The target was a glutamine amidotransferase domain-containing protein from Flavobacteriales.

Target sequence: MIYILDCGSSKTKFIHQMVDEYMECKTIPFFDFKNTHLTDAIGVIISGAPILITEENMGPYLEAIEWIKEVSIPLLGICFGHQLIGLQFGSLANKMKEDRDFQEIEVFEESRLFSRLPRVIEMQEDHCEFITVPQHFKLLASSDCCFNEAMEHKDKPIFSVQFHPEVSGNYGNILMENFLKVCV

Starting minibinder sequence: MRVTDEDYRSPEFRRDFKRFLRRHREEAAERFDGDRERVFEYMNDNLIELTQAFEAEFARRRAARR

Predicted starting complex, target first:
Amino acid sequence: MIYILDCGSSKTKFIHQMVDEYMECKTIPFFDFKNTHLTDAIGVIISGAPILITEENMGPYLEAIEWIKEVSIPLLGICFGHQLIGLQFGSLANKMKEDRDFQEIEVFEESRLFSRLPRVIEMQEDHCEFITVPQHFKLLASSDCCFNEAMEHKDKPIFSVQFHPEVSGNYGNILMENFLKVCV
Amino acid sequence: MRVTDEDYRSPEFRRDFKRFLRRHREEAAERFDGDRERVFEYMNDNLIELTQAFEAEFARRRAARR
């Protein structure tokens, strides 16, 4: 089962629609994900959220995903999910200029996540915070205004992106396919 | 002196921030003889401090125009 953990994004339905074209998936509220789901999971996707990580009490969110440090289930974080994964592994965060546009993303590192994608792609942004790359992760991509657009754990199949592949057209579809291929 | 929400939305802020980050990346590349891993570590380790320094300078320049 592919689990999509909904953190409150208006775009979560588009994540579900993309994944459902390829594999059986289930969207559940983020805080409803339990150990029983974890034993059935072959992959997990964490959605965006209308939450500012520099202002919100992140304790409950960090507690809820402690399991990502201990397991090797493929994981993709999108926007808020990218930030939450980063915080769990020690990222620092700061506010930045609000970005709600398609932006050029430069991909400069080899990864299964970017297979069959060119070095420069356009992706939809919708954020006003950024994170540093935490320990045990490598940086995959940057944009002019956001240093950490995508990262990957060095030893586990954990990926995350600051942009929204679920509403970025063909390049976003290819990126999602690439993640799902890691899950099989 | 802190940046405001209006500052964050301004085209000047975005343009100047892009130039600021590019300049620091280029200086690091020269300092480390193009060693990509060391440039990455420098930028990542200093990203928050660099961003906050830029913000303070931006706010000071805006205040000085009055």

All structures and binding effects described here were computed with a model rather than measured.

We begin with the binder mutant F17Y/F40H. F17, on helix 2, grazed the target's C145, while F40, on helix 3, packed against target V133, L139 and F147. Predicted affinity was higher, and this became the parent sequence. Y17 lightly touched target F130 and C145, and H40 traded V133 for F108. Both rings had become more polar, which may suit partly exposed sites, but neither swap can take the credit alone.

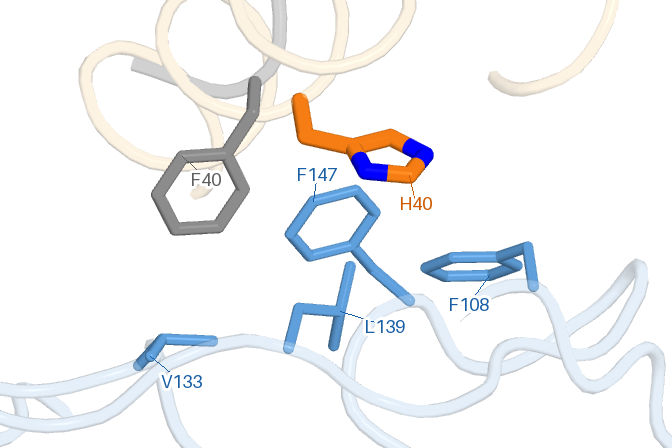
F40H is shown with the old side chain in gray, the new one in orange, and target F108, V133, L139 and F147 in blue. The close-ups each come from a single predicted structure, whose polar contacts are dashed; the text follows the consensus of the predictions, so the two can differ.

Next came R9F/N44H. R9, on helix 1, barely reached target E98. N44, on helix 3, packed against target V133 and F147 and hydrogen-bonded to the V133 backbone. The pair was expected to hurt badly, and the model could not place the binder reliably. A backbone hydrogen bond needs precise geometry that histidine may not reproduce, although R9F could also have been responsible.

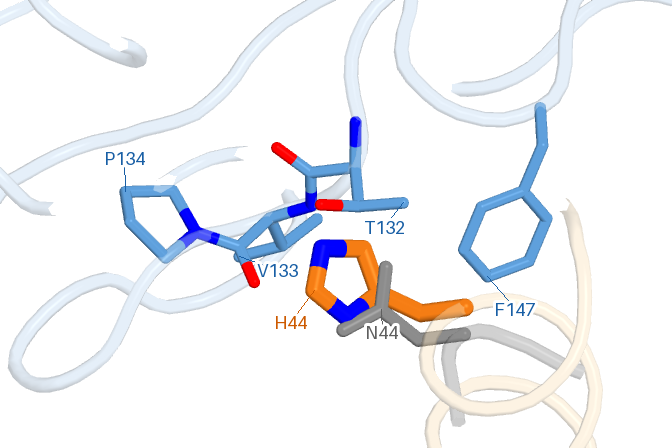
N44H is overlaid on the parent's pose beside target T132, V133, P134 and F147.

K18M replaced a helix 2 lysine that lay against target D144 and C145. Predicted affinity fell sharply, with no trustworthy bound structure. Methionine is similarly long and flexible but uncharged, so a positive charge near the acidic D144 probably mattered.

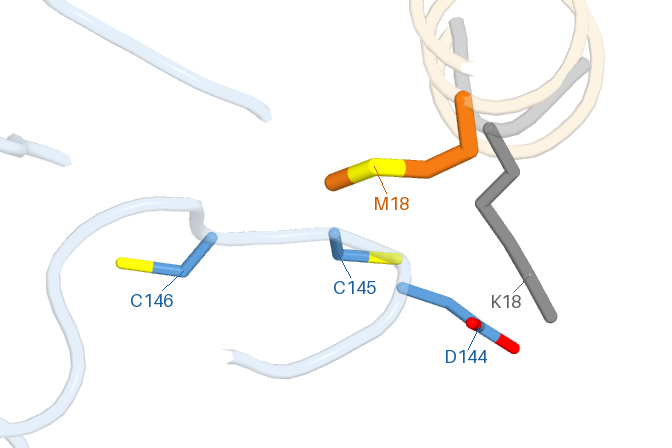
K18M is overlaid on the parent's pose near target D144, C145 and C146.

Now consider L47Y, where the helix 3 leucine sat against target F130, T132 and F147. This swap was expected to hurt greatly, and the binder's placement became uncertain. A rigid ring with a polar tip may simply not fit the space beside those two phenylalanines.

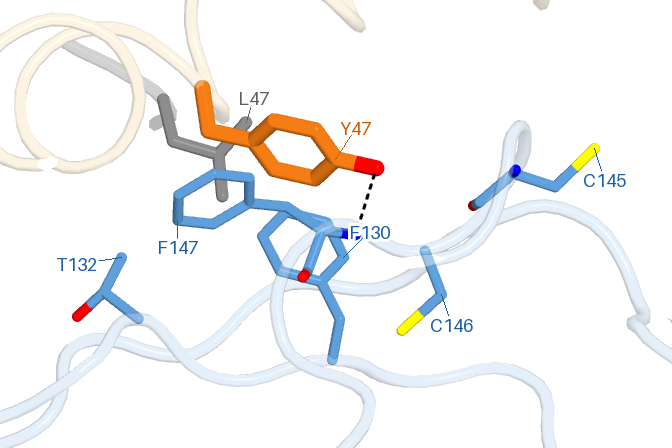
L47Y is shown among target F130, T132, C145, C146 and F147.

In Y17K, the residue replaced was the tyrosine that skimmed target F130 and C145. Predicted affinity was far lower, and no dependable pose emerged. Such light contacts hardly explain this, though a new positive charge near target K95 and K97 could have been unwelcome.

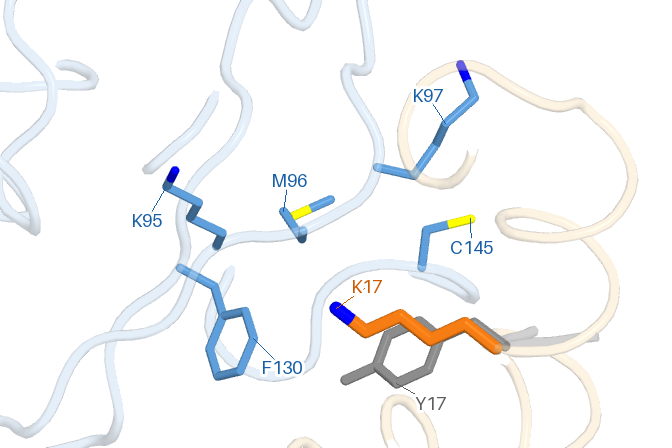
Y17K is overlaid on the parent's pose near target K95, M96, K97, F130 and C145.

T51V changed a helix 3 threonine resting on target F130. It was expected to help a great deal, and it joined the parent sequence. V51 kept that contact. Valine has nearly the shape of threonine, with a methyl in place of the hydroxyl, so it probably offered the aromatic ring a better nonpolar partner. Further away, binder D5 gained a salt bridge to target K95, and Y17 settled against target M96 and K97.

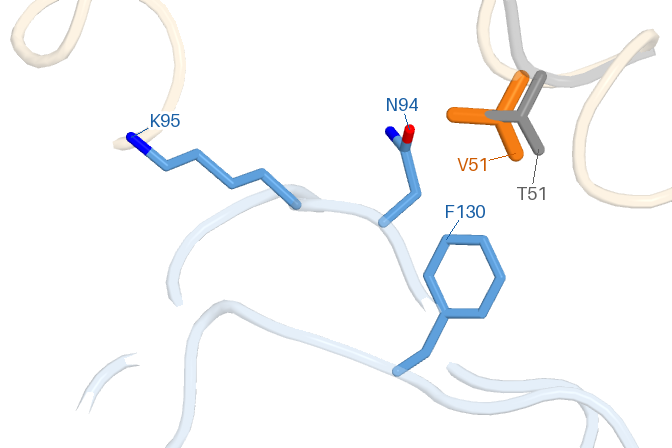
T51V is shown beside target N94, K95 and F130.

Then came Y8M/K18Y. Y8, on helix 1, packed along target K95, M96 and K97 and made a backbone-to-backbone hydrogen bond with E98, while K18 lay on target D144 and C145. Predicted affinity dropped steeply. M8 retained only M96, Y18 barely reached D144, and binder D5 lost its salt bridge. Either swap could have contributed, but this was another poor result without the charge at 18.

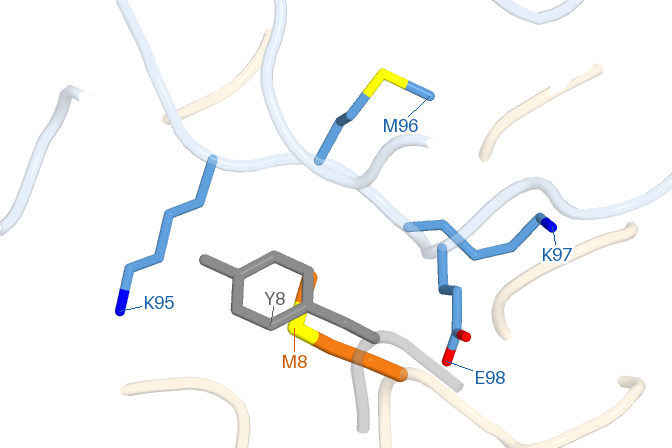
Y8M is shown along target K95, M96, K97 and E98.

In F13Y/I48V, the helix 2 phenylalanine had packed on target K97, and the helix 3 isoleucine on target L92, A93, F130 and T132. Predicted affinity was about the same, so the parent stayed. Y13 still met K97, and V48 kept just L92 and F130, suggesting that those were the more useful contacts at 48.

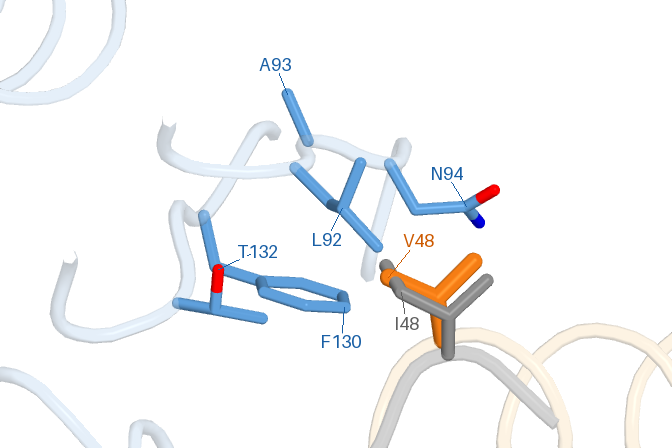
I48V is shown with target L92, A93, N94, F130 and T132.

Q52R replaced a helix 3 glutamine that hydrogen-bonded to target N94. It was expected to make little difference and was not kept. Arginine also bonded to N94, so either long polar side chain apparently served.

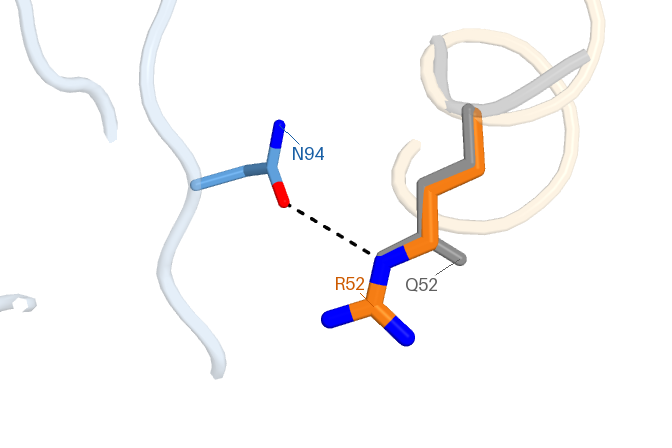
Q52R is shown next to target N94.

Take Y17F/L47S. Y17 now rested on target M96 and K97, and L47 on target F130 and F147. Together, the swaps were expected to hurt severely, and the model found no convincing complex. Serine is small and polar, a plausible mismatch for two aromatic rings, but the loss of the tyrosine hydroxyl may also have counted.

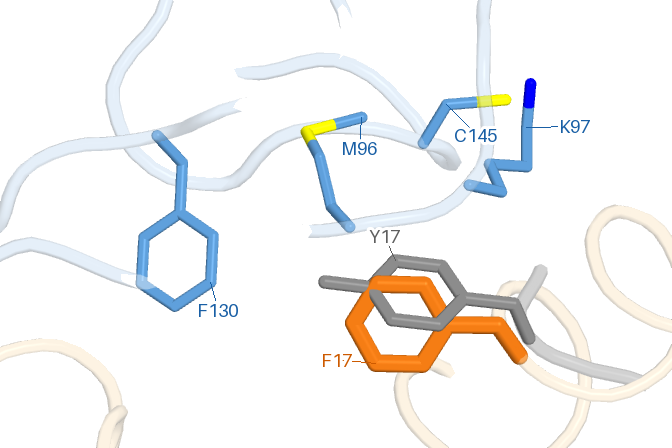
Y17F is overlaid on the parent's pose near target M96, K97, F130 and C145.

L21K altered a helix 2 leucine that packed against target C145. Predicted affinity was much lower. The lysine hydrogen-bonded to the backbone of target D144 instead, while binder D5 and Y8 lost contacts with target K95 and E98. The new bond seemingly could not make up for the nonpolar packing.

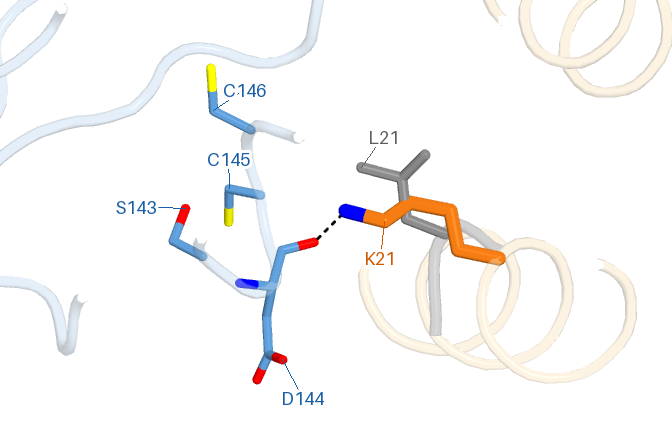
L21K is shown beside target S143, D144, C145 and C146.

L21S/R36Y changed that same leucine along with R36, on helix 3, which packed on target F108 and hydrogen-bonded to its backbone. Here the swaps were expected to hurt greatly. S21 bonded to the target's D144 backbone, as the lysine had, and Y36 made no lasting contact. This fitted a need for a nonpolar residue at 21, although losing the hold on F108 may have added to the cost.

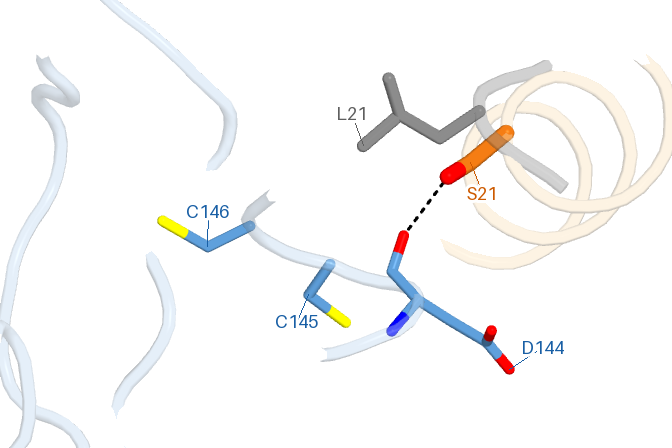
L21S is shown near target D144, C145 and C146.

We turn to Y8R/F20M. Y8 lay along target K95 to E98, while F20, on helix 2, had no consistent target contact. This pair was expected to help, and both swaps entered the parent sequence. R8 kept the packing on K95 and M96 and the backbone bond to E98, despite bringing its charge near K95. M20 stayed off the target, and binder I48 gained a contact with target N94. These contacts did not clearly explain the gain or show which swap produced it.

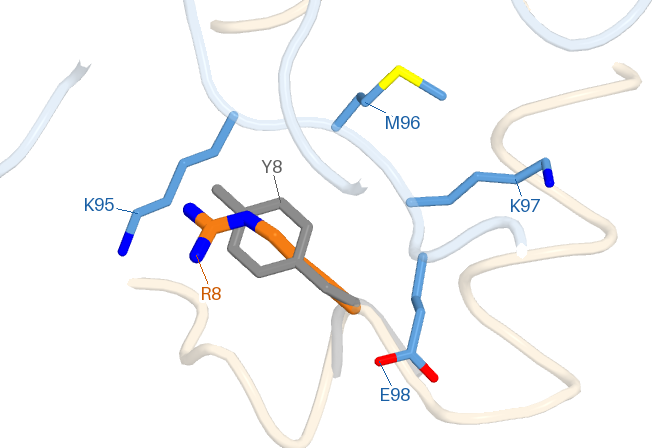
Y8R is shown along target K95, M96, K97 and E98.

In I48V/E55S, I48 had packed on target L92, N94, F130 and T132, and the binder's own E55, on helix 3, just brushed target K95. Predicted affinity was essentially unchanged, and the parent was retained. V48 again held L92 and F130, while S55 had no steady partner. The smaller branched residue seemed sufficient, and the glutamate dispensable.

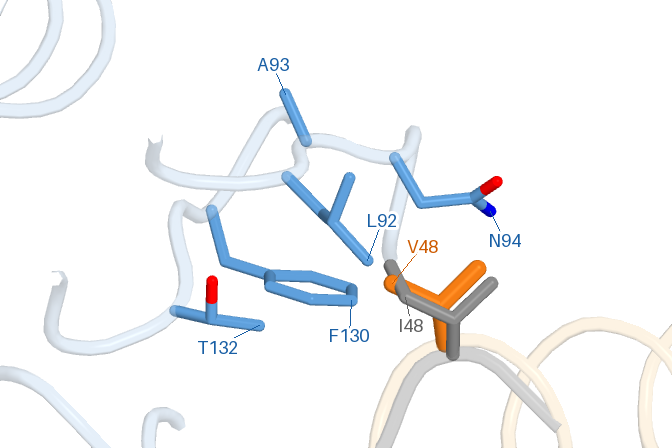
I48V is shown among target L92, A93, N94, F130 and T132.

D5N changed a helix 1 aspartate that formed a salt bridge with target K95 but also sat near the target's E55. It was expected neither to help nor to hurt, and was set aside. Asparagine hydrogen-bonded to K95, and relief from the like charge may have offset the lost salt bridge.

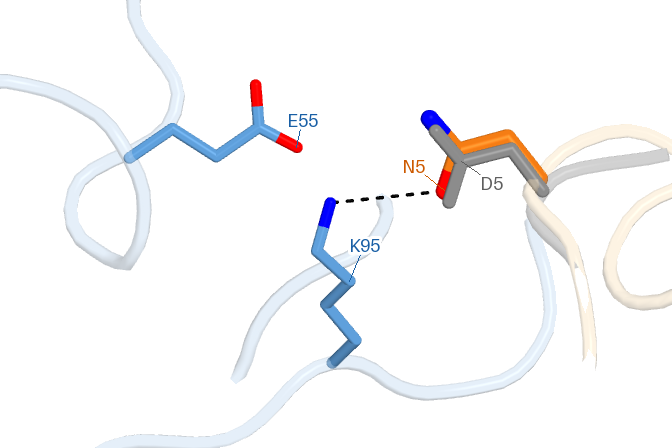
D5N is shown with target E55 and K95.

Next was R25K/L47I. R25, on helix 2, hydrogen-bonded to the backbone of target S143, and L47 packed on target F130 and F147. Predicted affinity held roughly steady, leaving the parent in place. K25 preserved the bond and added one to target S142, while I47 packed on F130 alone. Unlike tyrosine or serine, isoleucine matches leucine in size and hydrophobicity, which may be why it was tolerated.

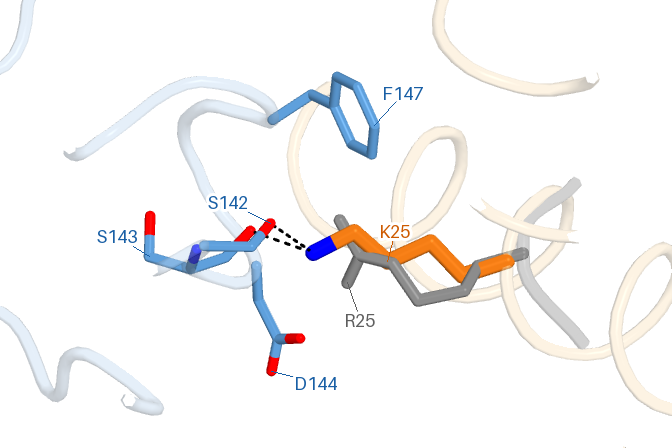
R25K is shown beside target S142, S143, D144 and F147.

R36E/L47A replaced the arginine on target F108 and the leucine on target F130 and F147. The result was a far lower predicted affinity. E36 had no stable contact, and A47 touched only F130. Isoleucine had also lost F147 without apparent harm, so the likelier causes were alanine's small bulk, the missing hold on F108, or both.

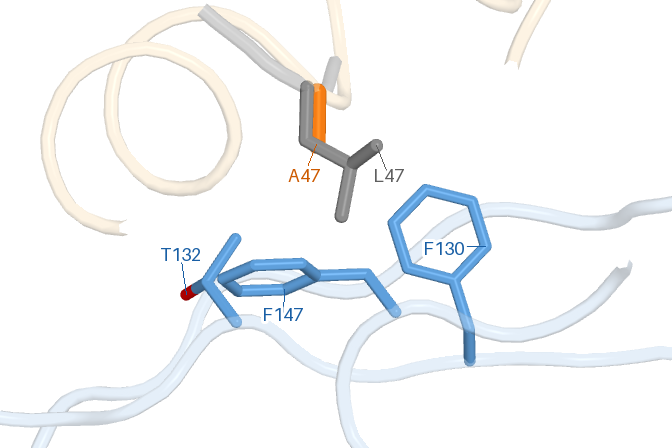
L47A is shown with target F130, T132 and F147.

D5S replaced the aspartate that sat near target K95 and E55. Predicted affinity barely moved, and the swap was not adopted. Serine made no persistent target contact, suggesting that the salt bridge had offered little net benefit.

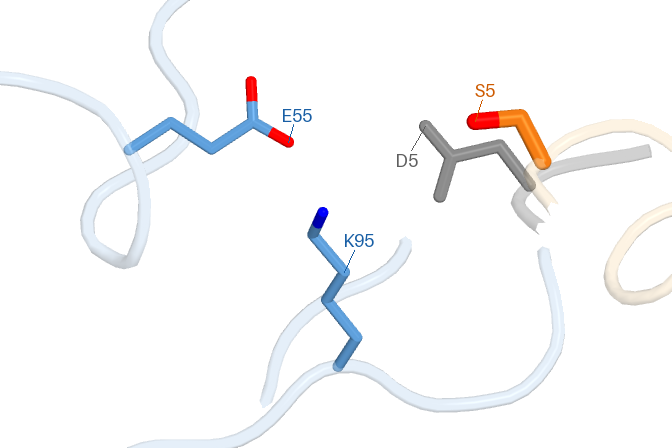
D5S is shown near target E55 and K95.

The best design therefore carried Y8R/F17Y/F20M/F40H/T51V. Its predicted affinity was far higher than that of the starting design, and its interface was modelled with confidence.

Final sequence: MRVTDEDRRSPEFRRDYKRMLRRHREEAAERFDGDRERVHEYMNDNLIELVQAFEAEFARRRAARR

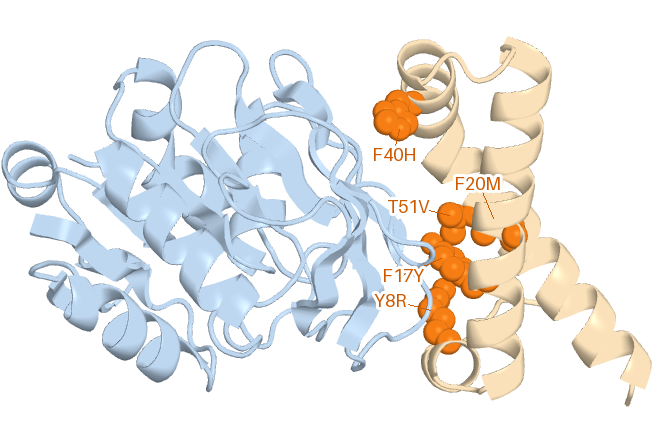
The final complex is shown with the target in pale blue, the binder in pale orange, and side chains that differ from the start as orange spheres.

So what did this target want? Above all, the predictions favored aliphatic side chains from helix 3 against target F130 and its neighbors: valine at binder position 51, leucine or isoleucine at 47, and isoleucine or valine at 48. Tyrosine at 47 was disfavored, as were mutants carrying serine or alanine there. On helix 2, the predictions favored leucine at 21 against target C145 over a polar residue, and lysine at 18 beside target D144 over an uncharged one. They also preferred tyrosine to lysine at 17.

The favored designs kept hydrogen bonds from binder N44, R36 and position 8 to the target backbone at V133, F108 and E98, although those binder positions were never changed alone. Arginine at 8 and histidine at 40 likewise arrived with partner swaps, so their own value remained uncertain. Binder positions 5, 13, 25, 52 and 55 appeared tolerant of the swaps tried. Overall, the predictions favored well-fitting nonpolar packing, and argued against trading it for an extra hydrogen bond.